# Designing a minibinder for a Leptospira RES domain protein

The target is a RES domain protein from Leptospira: MSNGKFEIDKDEIPHRELSDYYVFHNALTEECARLTTRPWGELPRRQRSWYSGHRIPVDVVISQPLKHEIEPDDEGVMIPYFSAAIPLMSHALIEAFREAGVDNLELYQAVIDETRTGRKYEDYSAVNIIGLVTSTNPQKSFEPILGNQSSGAGWFKGILIAPEQAQGLLLFRLAESVDLVIVHRCVKEVVEKKAFSSWLRFINATDYHG

The starting binder is: RRFRRNAKQLRRFEDFLYELYDDDDDDDDDDDITRDDAAQIALNEIKRLASYFKLSKEELAYLLQLYDEFVERLR

Computed backbone of the complex, before any changes:
Amino acid sequence: MSNGKFEIDKDEIPHRELSDYYVFHNALTEECARLTTRPWGELPRRQRSWYSGHRIPVDVVISQPLKHEIEPDDEGVMIPYFSAAIPLMSHALIEAFREAGVDNLELYQAVIDETRTGRKYEDYSAVNIIGLVTSTNPQKSFEPILGNQSSGAGWFKGILIAPEQAQGLLLFRLAESVDLVIVHRCVKEVVEKKAFSSWLRFINATDYHG
Amino acid sequence: RRFRRNAKQLRRFEDFLYELYDDDDDDDDDDDITRDDAAQIALNEIKRLASYFKLSKEELAYLLQLYDEFVERLR
Repeated sequence: MSNGKFEIDKDEIPHRELSDYYVFHNALTEECARLTTRPWGELPRRQRSWYSGHRIPVDVVISQPLKHEIEPDDEGVMIPYFSAAIPLMSHALIEAFREAGVDNLELYQAVIDETRTGRKYEDYSAVNIIGLVTSTNPQKSFEPILGNQSSGAGWFKGILIAPEQAQGLLLFRLAESVDLVIVHRCVKEVVEKKAFSSWLRFINATDYHG
Repeated sequence: RRFRRNAKQLRRFEDFLYELYDDDDDDDDDDDITRDDAAQIALNEIKRLASYFKLSKEELAYLLQLYDEFVERLR
């Protein structure tokens, strides 16, 4: 028994297998630059969310370039992905996604002003991700966090994505929580080889709890 | 009141809520996010901030107060 690989295989922890899908987000730290809402907050009213997973209708006027600012006192490091109300991605990240085969991004011209230095960054685009996928694990249980308890309101018990439901998408939003961006392993493998990947986080979907 | 240790992250959240959802109801909402979507996004942001920045109980309570006010505006 001790020499048998059968025992090792049978002693493998029997919870869920790793998914081909990963939750993708920025790896925030105190070092990261922060975008201000100033250009966005100048609009009298927001006409459309950039989190819907749907194309922005052609009759919605989007004034390009979309202007953003780094907070005046912010000396943080520029990161490849800003998950603000209008998400911004560096051109390097977008190119890595394209290299991996991602083809469902609507891109808009953006400019980021760093007021502290007078510098302008023109190597970012505003990004609208097209595609909503429902998980095959609808067991979402959201409990509001009371003021004297943990801050999480709802929580997932792992996210299970069937390839059939993804319909060939390699990067998409989760319909149950539209701010969650899910990527296929092949996208993760391309992106994590890039120098900027230290500012990004990939969590296997089956390990996404909370 | 402002908190010194995590002031940047708390302000980031305040600004995020301001830009996340406009409570002017335009009624044409076909393919936009819902009020429930907005509430969930806000709450996930608190969870992320709490996870990455080791917020104190006071800082977390402040974020939850802002969240409660935000949710009330959505109703």

All structures and mutation effects here are inferred from computer predictions, not measured.

## E19D, D23Q and L43Y

Are the binder mutations E19D, D23Q and L43Y predicted to strengthen or weaken the complex? They strengthen it, and this mutant becomes the current lead. In helix 1, Glu19 rested against target Thr37, whereas the shorter Asp19 hydrogen-bonds to it. Gln23 grazes target Arg46, and Tyr43 in helix 2 gives up leucine's contact with target Ala153. The binder also shifts, adding hydrogen bonds from its Gln40 to the target's Glu176 backbone and from its Arg48 to target Ser83. No single mutation can be credited.

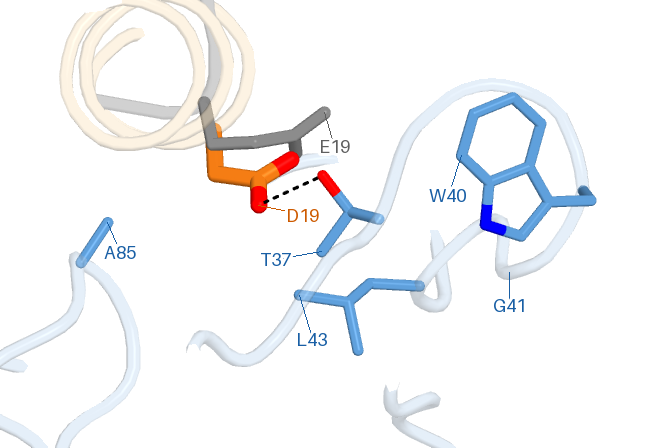
E19D near target Thr37, Trp40 and Ala85, with the old side chain gray, the new one orange and target residues blue. Throughout, dashed lines are the polar contacts of just the one model drawn; some don't hold up in repeat predictions, and the text doesn't count them.

## N44S and E45R

How do N44S and E45R affect predicted binding strength? It decreases. In helix 2, Asn44 hydrogen-bonded to target Ser177 and Asp179, but the shorter serine reaches only Asp179. Glu45 had no lasting contact, while Arg45 forms a salt bridge with target Asp179 and hydrogen bonds with Tyr51 and the Ser83 backbone. These gains come with a shifted pose and the loss of binder Asp19's bond to target Thr37.

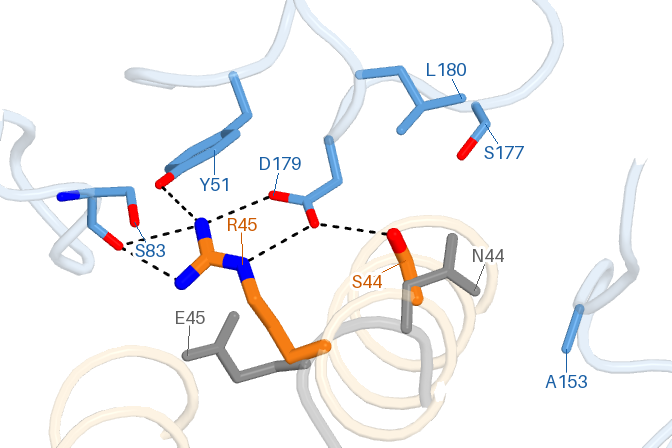
N44S and E45R near target Tyr51, Ser83, Ser177 and Asp179.

## R12M, A39L and R48I

Is predicted binding worse or better with R12M, A39L and R48I? Far worse, and the binder cannot be placed reliably. Arg12 lay against target Leu28 and Arg34, binder Arg48 hydrogen-bonded to target Asn26 and Ser83, and Ala39 had no regular partner. Replacing both arginines with nonpolar side chains plausibly removes useful polar contacts.

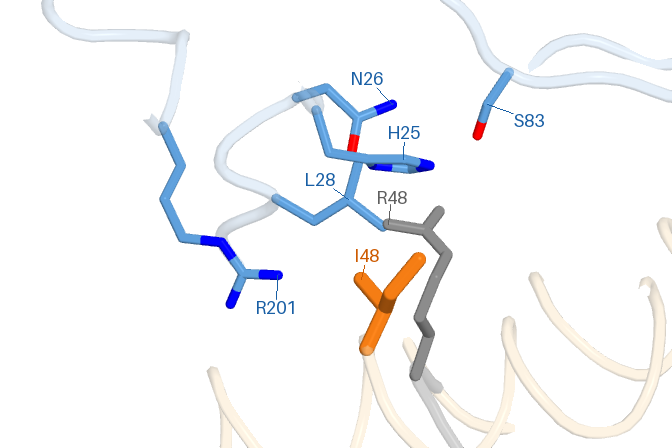
R48I near target His25, Asn26 and Ser83.

## R12Q and D32G

Do R12Q and D32G sacrifice predicted binding strength? Yes, they do. Gln12 hydrogen-bonds to the backbone of target Arg34 and Leu35 but gives up arginine's contact with Leu28. In the binder's loop, glycine loses Asp32's contact with target Arg48. The salt bridge from binder Asp15 to target Arg34 also disappears, so the losses may outweigh the new bonds.

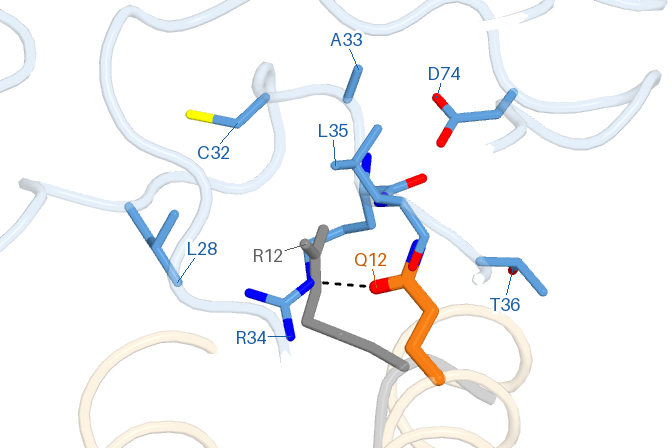
R12Q near target Leu28, Arg34 and Leu35.

## F16S and D26E

Are F16S and D26E expected to strengthen or weaken the complex? They weaken it greatly. Phe16 in helix 1 covered target Ala84 and Ala85, a nonpolar patch that small, polar serine leaves behind, and the binder shifts. Loop position 26 has no lasting contact with either side chain, making the missing ring the likelier cause.

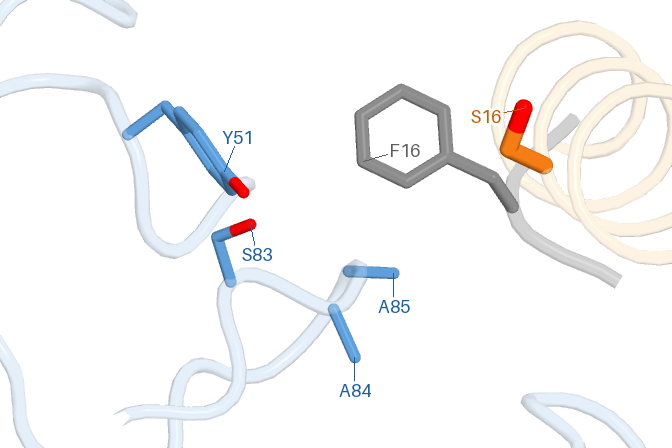
F16S near target Ala84 and Ala85.

## E14Q, F16I and I33V

What is the impact of E14Q, F16I and I33V on modelled binding strength? It falls sharply. Position 14 stays clear of the target, and Val33 retains isoleucine's contacts with target Tyr51 and Ser52. Ile16 touches target Trp40 and Ala85 but loses Ala84, and the binder moves, breaking its Lys8 salt bridge to target Asp74. Together with the serine mutant, this suggests that position 16 needs phenylalanine's size and shape.

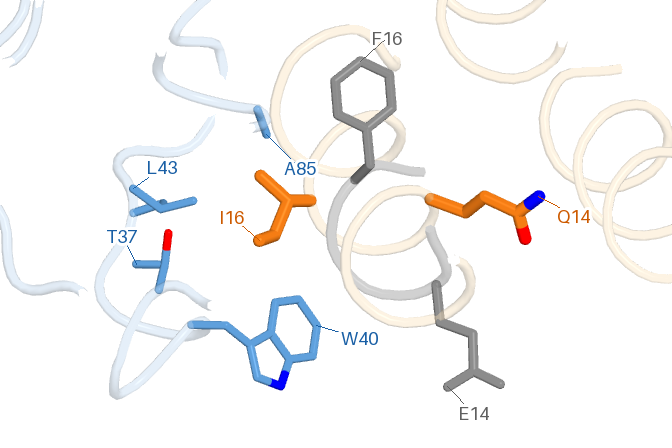
F16I and E14Q near target Trp40 and Ala85, with the old binder laid onto the new pose.

## Q23W, A39F and F53I

Is computed binding worse or better with Q23W, A39F and F53I? Much worse. Trp23 loses glutamine's slight contact with target Arg46, while Phe39 gains one with target Pro144. Phe53, just past helix 2, spanned target Leu28, Thr29 and Glu30, but isoleucine reaches only Thr29. The pose shifts, and the reduced coverage may be to blame.

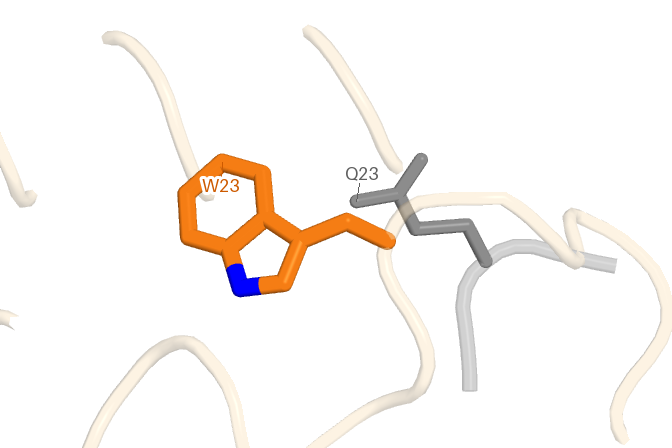
Q23W, with the old binder laid onto the new pose and no target residue close enough to draw.

## D15E, D26N and F53V

Do D15E, D26N and F53V cost any predicted binding strength? Yes, a great deal. Asp15 formed a salt bridge with target Arg34, but the longer glutamate only brushes Thr36, so keeping the charge does not keep the interaction. Asn26, like aspartate, finds no partner. Val53 hardly reaches target Glu30 and leaves Leu28 and Thr29, again suggesting that a smaller, branched side chain cannot replace the ring.

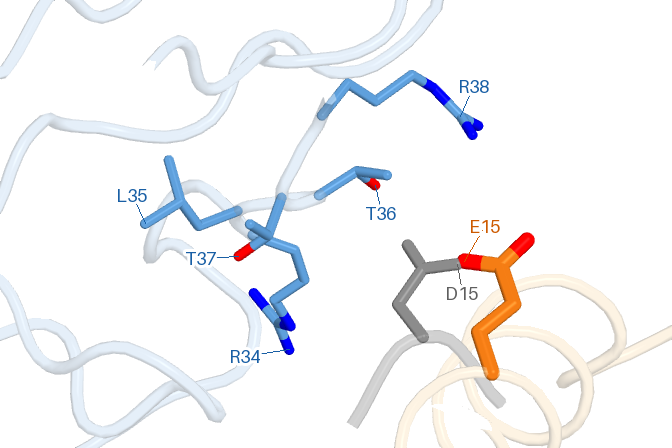
D15E near target Arg34 and Thr36.

## Q23S and Y43R

Do Q23S and Y43R strengthen or weaken the modelled complex? They weaken it severely, leaving no dependable pose. Gln23 only grazed target Arg46 and Tyr43 had no persistent contact, so the contacts do not explain this result.

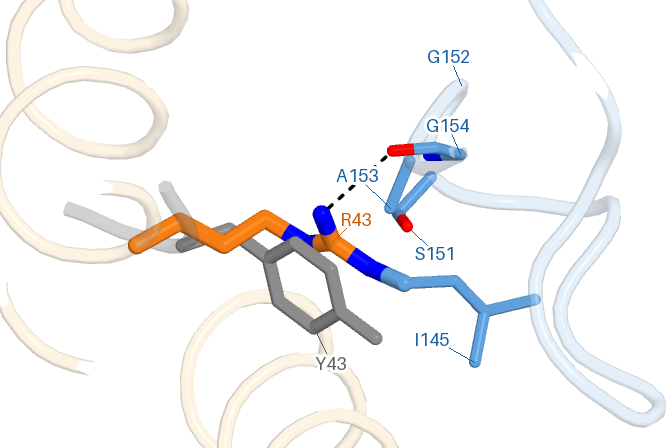
Y43R near target Ile145, Ser151 and Ala153.

## D31N and R48Y

What happens to predicted binding strength with D31N and R48Y? It drops steeply. In the binder's loop, Asp31 touched target His54 and bonded through its backbone to Ser52. In the shifted pose, neutral Asn31 instead meets target Ser49, Pro57 and the Arg55 backbone. Tyr48 rests on target His25 without arginine's bonds to Asn26 and Ser83. Either lost charge could matter.

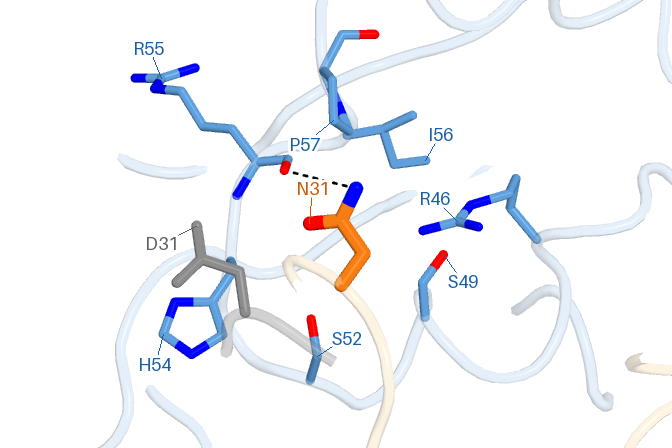
D31N near target Ser49, Ser52, His54, Arg55 and Pro57.

## E14S, D31N and V71I

Is binding expected to be worse or better with E14S, D31N and V71I? Far worse, with no trustworthy placement of the binder. Glu14 had no lasting contact, Asp31 met target Ser52 and His54, and Val71 in helix 3 touched target Leu146. D31N recurs in a much weaker prediction, which casts suspicion on it without isolating it.

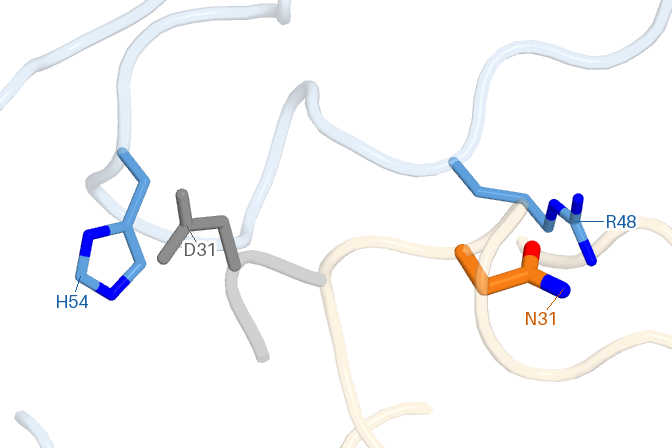
D31N near target Arg48 and His54, with the mutant laid onto the earlier design's pose.

## Y21M and N44H

Do Y21M and N44H sacrifice computed binding strength? Yes, heavily. Met21 brushes target Arg48, where tyrosine had no regular contact. His44 lies against target Trp155 and still hydrogen-bonds to Asp179, but like Ser44 it loses Ser177, which may be the important partner. Binder Arg11 also loses its salt bridge to target Glu71.

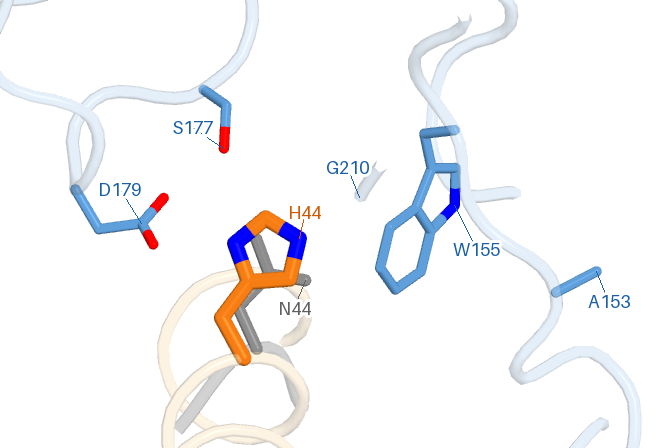
N44H near target Trp155, Ser177 and Asp179.

## D25S and E45R

Are D25S and E45R predicted to strengthen or weaken the complex? They strengthen it, and this mutant becomes the current lead. Loop position 25 has no lasting contact before or after. Arg45 replaces an unpartnered glutamate, forms a salt bridge with target Asp179, and hydrogen-bonds to Tyr51 and the Ser83 backbone. A positive charge plausibly suits this acidic spot, so N44S may have been the earlier pairing's problem.

Binder Tyr52 also gains a hydrogen bond to target His25. Binder Asn44 loses its bond to target Asp179 and binder Arg48 its bonds to Asn26 and Ser83, so those bonds appear dispensable here.

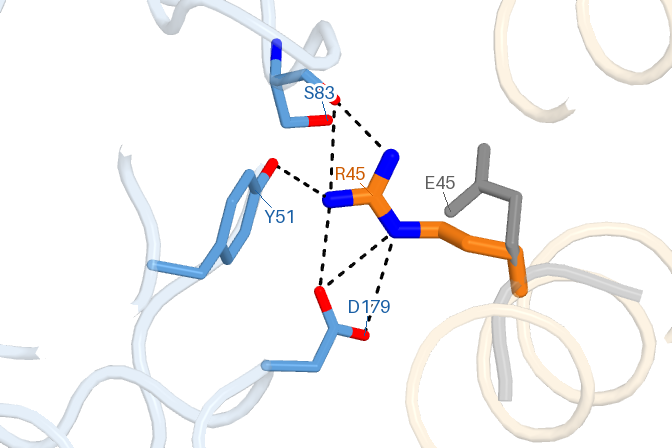
E45R near target Tyr51, Ser83 and Asp179.

## D22A, Q23R and Y43P

How do D22A, Q23R and Y43P change expected binding strength? It decreases greatly, and no reliable pose emerges. Alanine cannot keep Asp22's salt bridge to target Arg45. Gln23 now lies against target Ser49, and arginine there would add positive charge beside an arginine-rich target loop. Tyr43 had no regular partner, but proline may distort helix 2.

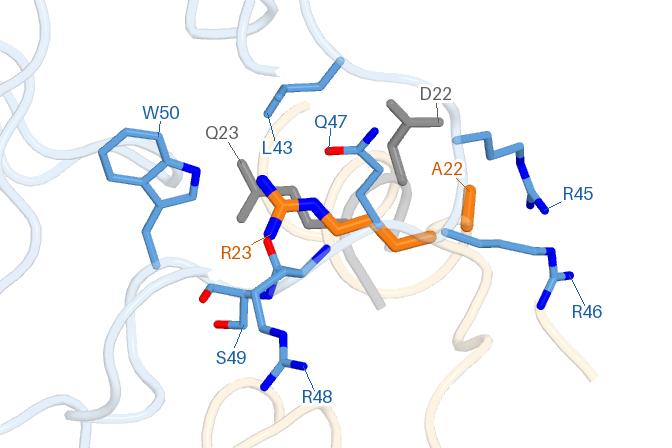
Q23R and D22A near target Arg45, Arg46, Arg48 and Ser49, with the mutant laid onto the earlier design's pose.

## Q23E, Y52F and Y67D

Is modelled binding worse or better with Q23E, Y52F and Y67D? Much worse, and the binder's position becomes uncertain. Tyr52 lay against target His25, Leu28 and Arg201 and hydrogen-bonded to His25 and Asn26. Phenylalanine keeps the ring but lacks the hydroxyl, a plausible cause. However, Gln23 touched target Ser49 and Tyr67 grazed Ile145, and making them acidic could also contribute.

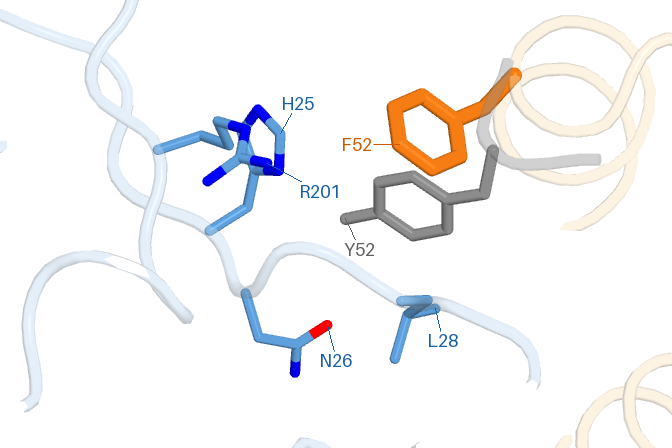
Y52F near target His25, Asn26, Leu28 and Arg201.

## Q9E and N44S

Do Q9E and N44S give up predicted binding strength? Yes, it declines. Gln9 lightly touched target Leu28, Thr29 and Glu30, whereas Glu9 forms a salt bridge with Arg34. Ser44 bonds to target Asp179 instead of Ser177, and binder Arg12 leaves target Leu28. Every replacement of Asn44 has lost the Ser177 bond and fared worse, though always alongside another mutation.

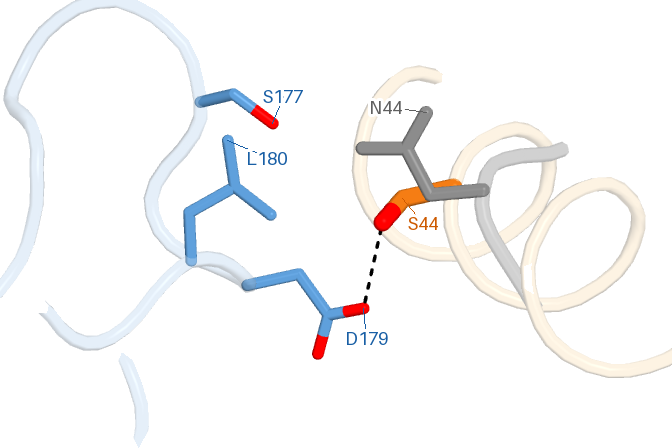
N44S near target Ser177, Asp179 and Leu180.

## The final design

The best design carries E19D, D23Q, D25S, L43Y and E45R. It is predicted to bind far better than the starting binder, with a confidently modelled interface.

Its sequence is: RRFRRNAKQLRRFEDFLYDLYDQDSDDDDDDDITRDDAAQIAYNRIKRLASYFKLSKEELAYLLQLYDEFVERLR

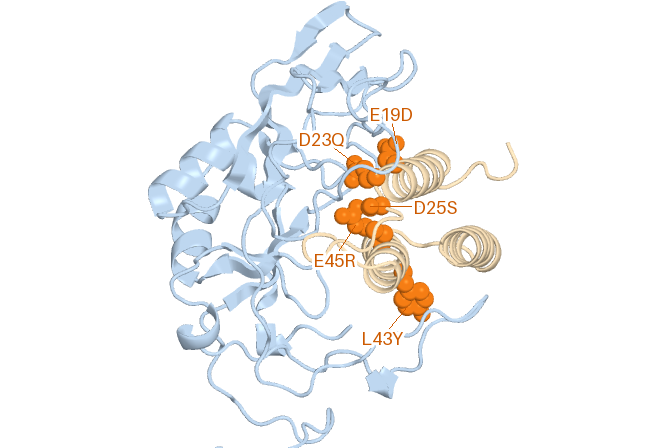
The final complex, with the target pale blue, the binder pale orange and side chains that differ from the start as orange spheres.

## What this target wants from a binder

Because the mutations came in groups, each preference is an inference. In helix 1, the predictions favor phenylalanine at 16 over target Ala84 and Ala85, and arginine at 12 against Leu28 and Arg34. They favor aspartates at 15, 19 and 22, facing target Arg34, Arg38 and Arg45 respectively. Binder Lys8 pairs with target Asp74, while the loop's Asp31, Asp32 and Ile33 line the target from Arg48 to His54.

In helix 2, they favor asparagine at 44 for target Ser177, arginines at 45 and 48 near Asp179, and tyrosine at 52 for His25 and Asn26. Just beyond, phenylalanine at 53 covers target Leu28 through Glu30.

The predictions argue against shrinking either phenylalanine, removing the Tyr52 hydroxyl, neutralizing Asp31, replacing Arg12, Asn44 or Arg48 on the binder, or putting proline in helix 2. Gln23 and Tyr43 are also best kept, although their contacts do little to explain why.